# A nanobody against a DUF3846 domain

The surface covered by this nanobody ran from a helix bearing a phenylalanine, across strands with acidic side chains, to a hydrophobic patch around a tryptophan. It belonged to a DUF3846 domain-containing protein from Bacillota.

Target sequence: MKNTITALKIAPHKAPEEIEIINSLAALQKEVNGHIEVAYPFVDNVGLVMNEDGKFNGMALNRALRTADGEMYDIVAGTFLVVGLGEEDFCSLTDMQLNTYKEMFRAPEVFAWIDQQIIAIPEK

Starting nanobody: EVQLLESGGGLVQAGDSLRLSCAASGRTFKLLNMGWFRQAPGKEREFVAAIEAFRERTYYADSVKGRFTISRDNAKNTVYLQMNSLKPEDTAIYYCAARSPLFSLRGLLGGEADYWGQGTQVTVSS

Co-folded model of the target and the binder:
Amino acid sequence: MKNTITALKIAPHKAPEEIEIINSLAALQKEVNGHIEVAYPFVDNVGLVMNEDGKFNGMALNRALRTADGEMYDIVAGTFLVVGLGEEDFCSLTDMQLNTYKEMFRAPEVFAWIDQQIIAIPEK
Amino acid sequence: EVQLLESGGGLVQAGDSLRLSCAASGRTFKLLNMGWFRQAPGKEREFVAAIEAFRERTYYADSVKGRFTISRDNAKNTVYLQMNSLKPEDTAIYYCAARSPLFSLRGLLGGEADYWGQGTQVTVSS
């Protein structure tokens, strides 16, 4: 059995990076620099692995999460991973999933507080 | 500018319940981390409770855990503090506070807020 999975690593100010990672708690924690939290923002069989205290500790704001209508409803702080969801564990992303989320998160974002709003601005 | 206005304070007996409200002006409420602080006469202002924007995780001072509940209603731009089993030591002016998600929540718990309300008095008699 392979102990590695193909995932996307998305760091602040960087485009998505395809990585091979050991499917273990320790490896996931190392990539996000702390204890993990998993979010399921999409109907697809993927999860976002992020630092559970990223916002609490003030990690760099990374990417907005948006509804289908484009409305921002959350911001992920710090580096996060996109992983596939298997029946009982994480699994590799499929090629289609890799392409989908590379495009979705392609442009790094910066965030500013302007006129009593938070604004997400793509970097270049 | 965000303006915060607390209400719901008053004089109650030990053991009673009271619900504080904090109404926020403007359209940014759902993006703000919100908190409640209190200051008793002659004491420093202290943290009571906080609720995150987005995922709405809650945090409480040890002295109020299990008795107080913070919640928010983004449609009404309002944060609430439900205070149950009130004790005389809960007597204080209660302040609503808000912090932009650009800054850490840890800082808010420590009293670093971008916006403060004027406060509402809660008095708990024996």

Every structure and ranking here was computed, and none was measured in an experiment. Residues are numbered sequentially along each chain, without an antibody scheme. Each variant was compared with its parent sequence, the best design up to that point.

## The helix and its surroundings

The first variant changed Tyr59 to Pro in CDR2, and it ranked far lower. The tyrosine had rested against target Phe56, and without it the complex could not be modelled reliably. Proline removes the aromatic ring and constrains the backbone, and either could have mattered.

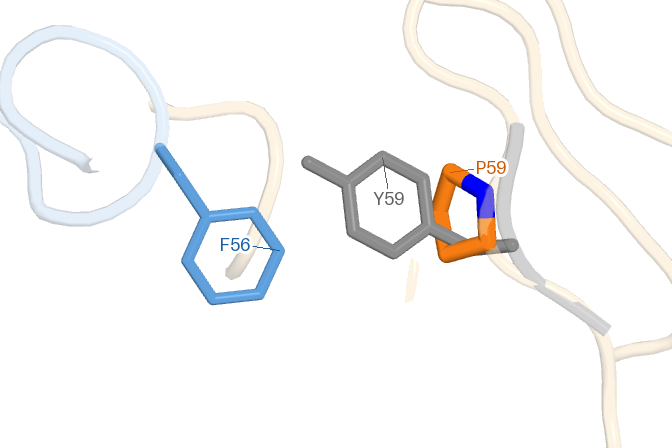
Tyr59 to Pro beside target Phe56, with the old side chain gray, the new one orange and the target blue. Only one of the repeated predictions is pictured each time, with dashes for its possible hydrogen bonds; only those that persist from model to model count as bonds in the text.

Changing Tyr59 to Leu and Ser100 to Val also ranked far lower. The original residues had touched target Phe56 and Trp113, respectively. No dependable pose emerged, and the two effects could not be separated.

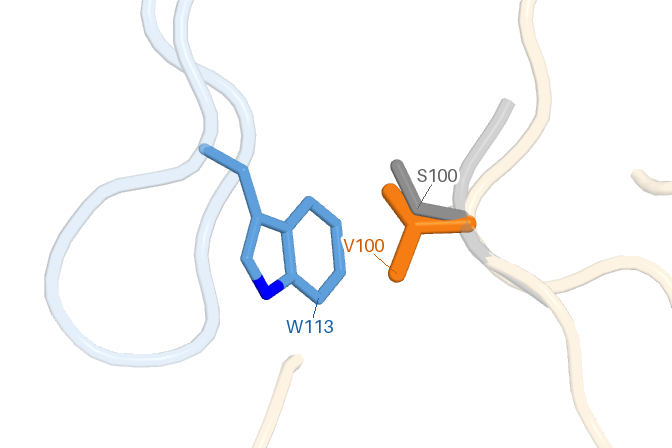
Ser100 to Val near target Trp113, laid onto the parent's pose.

Gly26 to Asn, Leu32 to Phe and Ser104 to Arg together ranked lower. Asn26 gained a hydrogen bond to the backbone of target Gln116, Phe32 stayed against target Trp113, and Arg104 only skimmed the helix. Elsewhere, packing on target Ile75, Trp113 and Gln116 was lost, perhaps outweighing the new bond.

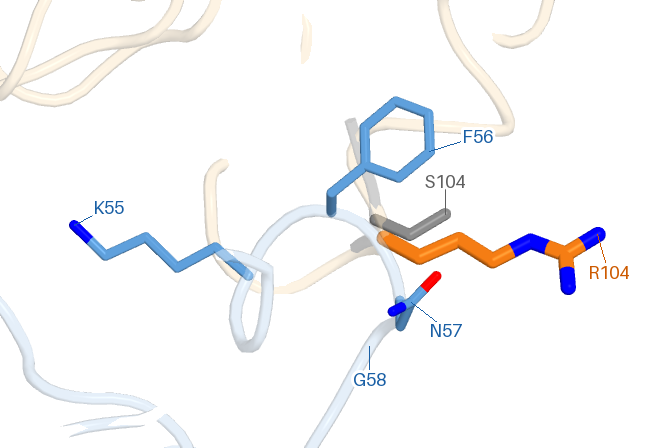
Ser104 to Arg alongside target Lys55 through Gly58.

With Leu102 to Glu and Ser104 to Met, both in CDR3, the design ranked far lower and had no reliable placement. Leu102 had nestled among target Phe111, Ala112, Trp113 and Ile118. Burying a carboxylate there would probably be costly, although the methionine may have contributed.

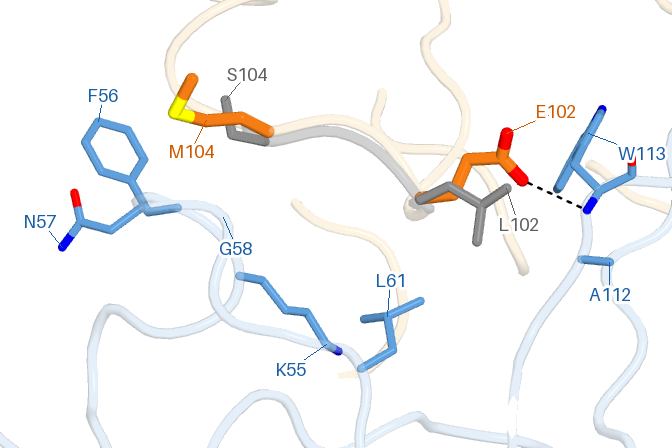
Leu102 to Glu and Ser104 to Met, with target Phe56, Leu61, Ala112 and Trp113.

## CDR1 and the tryptophan patch

The single substitution of Leu31 to Asp ranked far higher. Leucine had simply touched target Ile118, whereas aspartate lay against both Ile118 and Trp113 and hydrogen-bonded to the Ile118 backbone. Binder Pro101 also settled onto those two residues.

A short polar side chain that satisfied the strand's backbone may have seated both loops better. The gain came despite the loss of binder Glu1's hydrogen bond to target Gln116 and binder Lys30's salt bridge to target Glu71. Asp31 was carried forward.

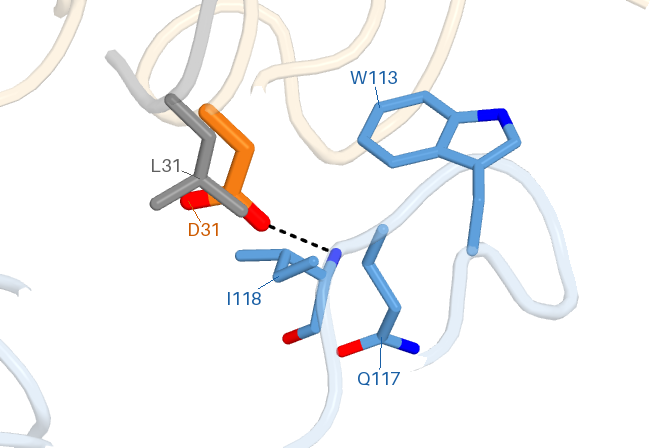
Leu31 to Asp with target Trp113, Gln117 and Ile118.

The combination of Thr28 to Asp, Lys30 to Ile and Tyr59 to Asn ranked far below this new parent sequence. Position 28 lost its hold on target Gln116 and Gln117, position 30 lost a marginal contact, and Asn59 scarcely reached target Phe56. Two separate parts of the interface thus seemed to loosen at once.

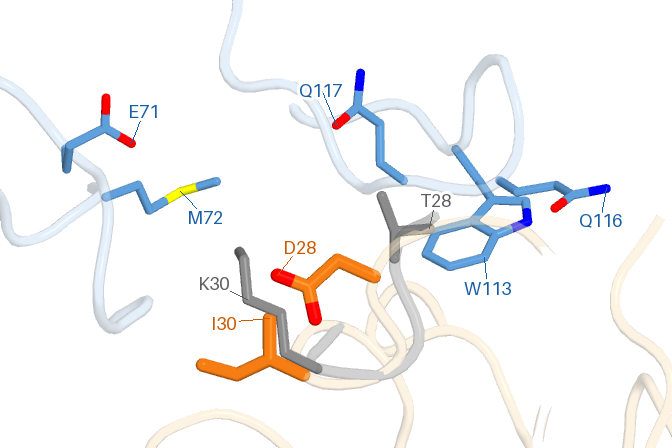
Thr28 to Asp and Lys30 to Ile near target Glu71, Met72, Gln116 and Gln117.

A variant with Thr28 to Ser, Arg55 to Asn and Arg106 to Lys ranked higher. Ser28 lay against target Trp113 and Gln116, and Lys106 preserved the backbone hydrogen bond and packing with target Phe56. Asn55 gave up a salt bridge to target Glu37, but the change also removed a positive charge near target Lys55, which now paired with binder Glu52. Relief of that repulsion was a plausible explanation, though no substitution was tested alone. All three entered the parent sequence.

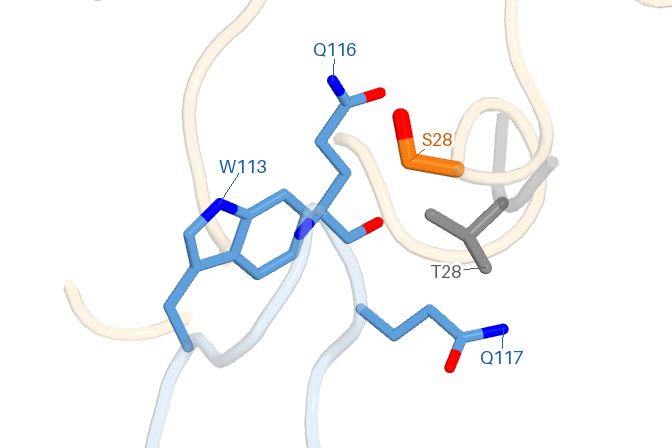
Thr28 to Ser with target Trp113, Gln116 and Gln117.

## The acidic strands and the helix edge

Phe54 to Tyr, Arg57 to Ile and Ser104 to Asn, made together, ranked far lower. Tyr54 still covered target Tyr73 through Ile75, and Asn104 remained peripheral. Ile57, however, lost the arginine's salt bridge to target Glu37 and its hydrogen bond to the backbone of target Glu52, making it a likely contributor.

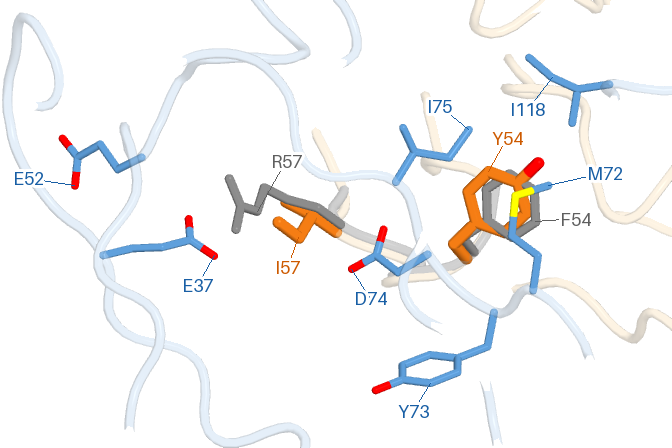
Phe54 to Tyr and Arg57 to Ile, with target Glu37, Glu52 and Tyr73 through Ile75.

On its own, Ser104 to Leu ranked far lower, leaving no trustworthy pose. The serine had only brushed target Lys55 through Gly58, so lost contacts did not explain the drop. A bulky, branched side chain may have fitted poorly beside the helix.

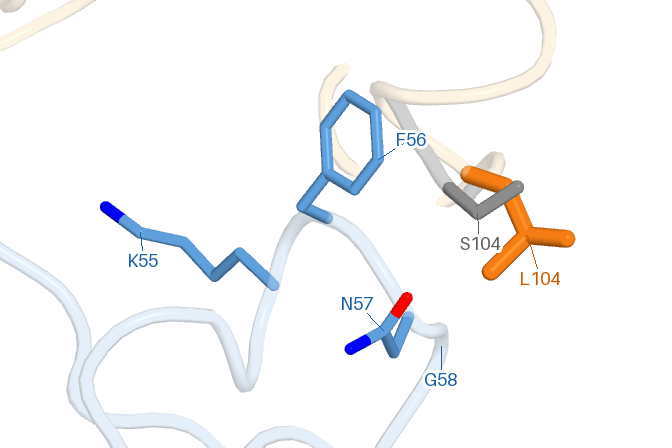
Ser104 to Leu next to target Lys55 through Gly58.

Next came Asn55 to Ile, Tyr59 to Arg and Ser100 to Ala, which ranked far lower. Ile55 met target Asp74, Arg59 kept target Phe56 while forming a salt bridge to target Asp53, and Ala100 stayed on target Trp113. Binder Leu105 lost its packing against target Lys55, but the contacts gave no clear reason for so large a fall.

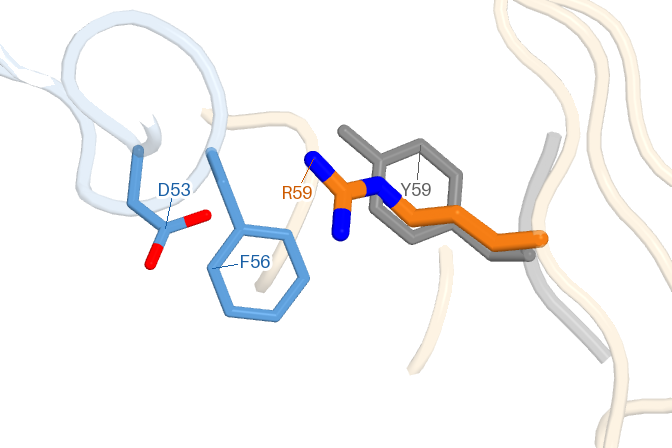
Tyr59 to Arg with target Asp53 and Phe56.

## The loops between Phe56 and Trp113 of the target

Changing Pro101 to Ile ranked far lower. Proline had touched target Trp113 and Ile118, while isoleucine kept only Ile118, and the salt bridge from binder Glu52 to target Lys55 disappeared. The rigid ring probably helped shape CDR3 to meet both patches.

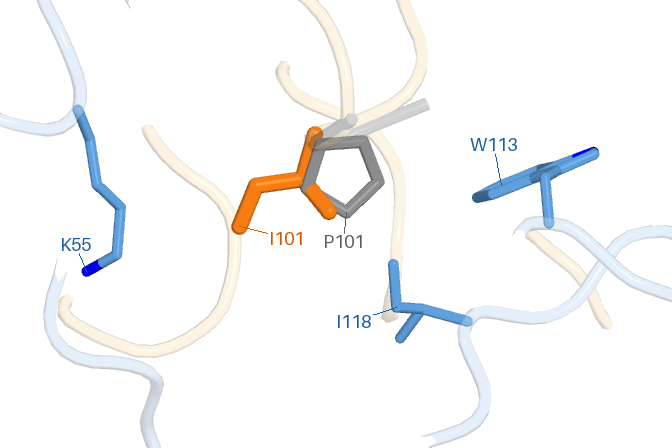
Pro101 to Ile among target Lys55, Trp113 and Ile118.

Ser104 to Ala left the ranking about level and was not kept. Alanine grazed the same stretch of the target as serine. Set beside the leucine result, this suggested that small size mattered more than the hydroxyl.

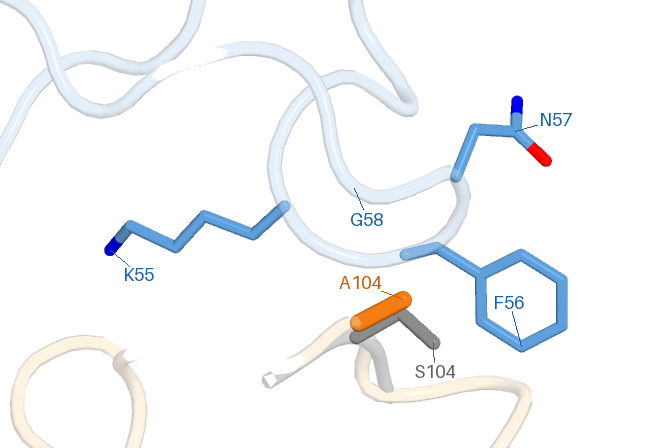
Ser104 to Ala beside target Lys55 through Gly58.

The variant carrying Gly26 to Gln, Ser28 to Tyr and Ser100 to Trp ranked far lower and could not be placed with confidence. Three small residues near target Trp113 and Gln116 had all grown, so crowding was a reasonable guess.

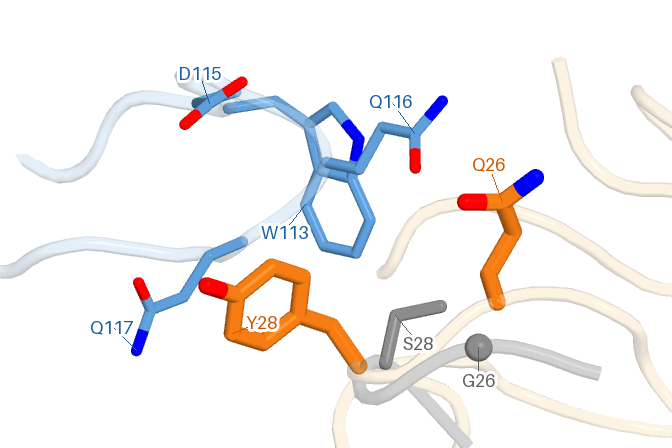
Ser28 to Tyr and Gly26 to Gln near target Trp113, Asp115 and Gln116.

Asp31 to Val, Asn55 to Trp and Leu109 to Ile likewise ranked far lower, with no convincing complex. Valine could not supply the side-chain hydrogen bond to target Ile118, tryptophan added bulk near target Lys55 and Asp74, and isoleucine reshaped a contact with target Phe56. Any of these might have been responsible.

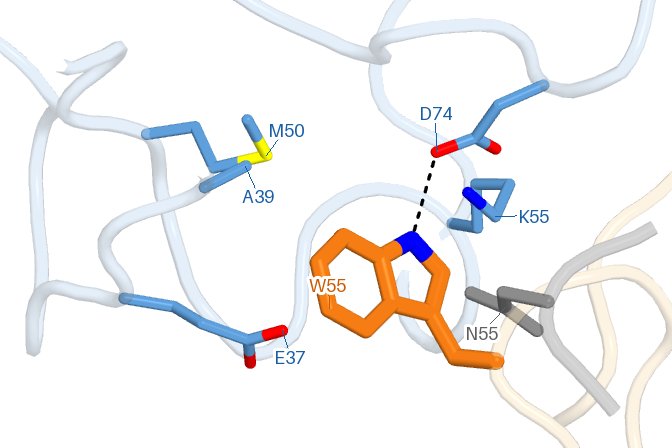
Asn55 to Trp with target Glu37, Met50, Lys55 and Asp74.

After Leu105 to Met, the design ranked about the same, and leucine stayed. Methionine kept the backbone hydrogen bond to target Lys55 and the contact with target Phe56, though it no longer packed against the lysine. Either hydrophobic side chain apparently served.

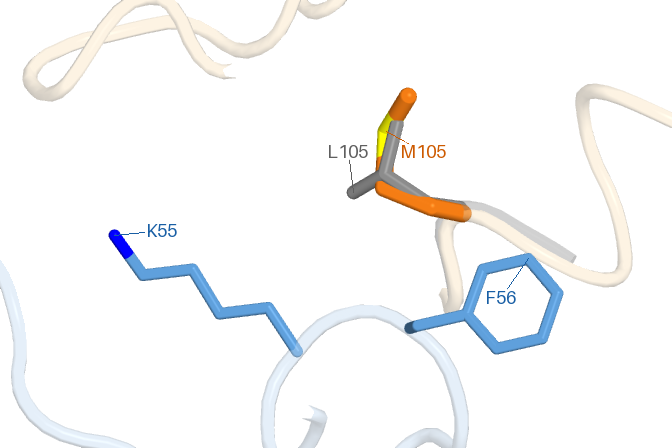
Leu105 to Met against target Lys55 and Phe56.

## The hydrophobic faces of the strands

Pairing Leu32 to Tyr with Phe54 to Tyr ranked higher, and both were retained. Tyr32 remained on target Trp113, which gained a hydrogen bond from binder Ser100. Tyr54 kept target Tyr73 through Ile75 and exchanged Ile118 for Met72. Rings with polar tips may have suited these surfaces, but neither could be credited alone. The result also suggested that Tyr54 had not driven the earlier fall with Ile57 and Asn104.

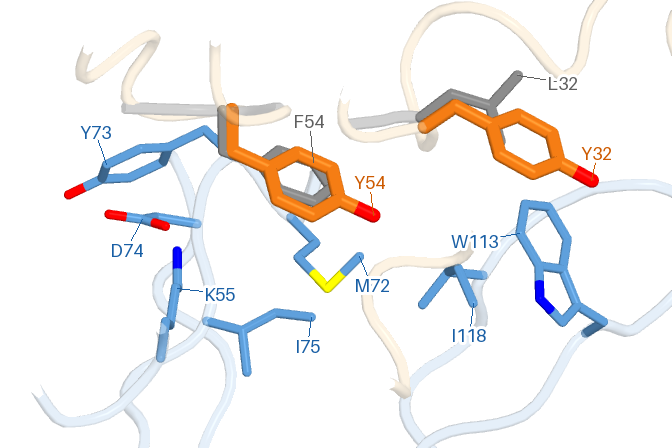
Phe54 to Tyr and Leu32 to Tyr, with target Met72 through Ile75 and Trp113.

Tyr59 to Ile with Leu102 to Ser ranked far lower and yielded no reliable pose. It removed both the ring on target Phe56 and the leucine among target Phe111, Trp113 and Ile118, probably thinning the packing at both patches.

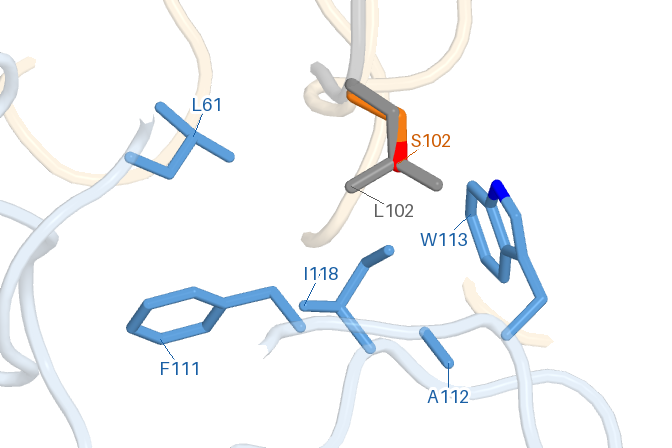
Leu102 to Ser, laid onto the parent's pose, with target Phe111, Trp113 and Ile118.

## The whole interface

The best design carried Thr28 to Ser, Leu31 to Asp, Leu32 to Tyr, Phe54 to Tyr, Arg55 to Asn and Arg106 to Lys. It ranked far higher than the start, and its interface was predicted with confidence.

Final sequence: EVQLLESGGGLVQAGDSLRLSCAASGRSFKDYNMGWFRQAPGKEREFVAAIEAYNERTYYADSVKGRFTISRDNAKNTVYLQMNSLKPEDTAIYYCAARSPLFSLKGLLGGEADYWGQGTQVTVSS

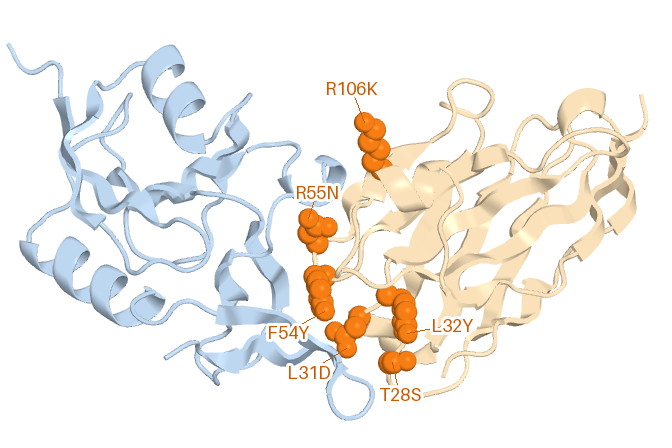
The final complex, with the target pale blue, the binder pale orange and the substituted side chains as orange spheres.

At target Trp113 and Ile118, the predictions favored a short hydrogen-bonding residue, binder Asp31, which gave the only gain traced to a single substitution. Around it they favored the binder's rigid Pro101, hydrophobic Leu102, aromatic Tyr32 and small serines at 28 and 100.

At target Phe56, they favored a cover of binder Tyr59, Leu109 and leucine or methionine at 105, with backbone hydrogen bonds from 105 and 106. In CDR2, the preferred design had an aromatic residue at 54, a neutral one at 55, Arg57 facing target Glu37 and Glu52 facing target Lys55.

The predictions argued against proline at binder position 59, isoleucine at 101 and leucine at 104. Less certainly, since those substitutions came in groups, they also disfavored other replacements of Tyr59, polar residues at 102 and the loss of Arg57.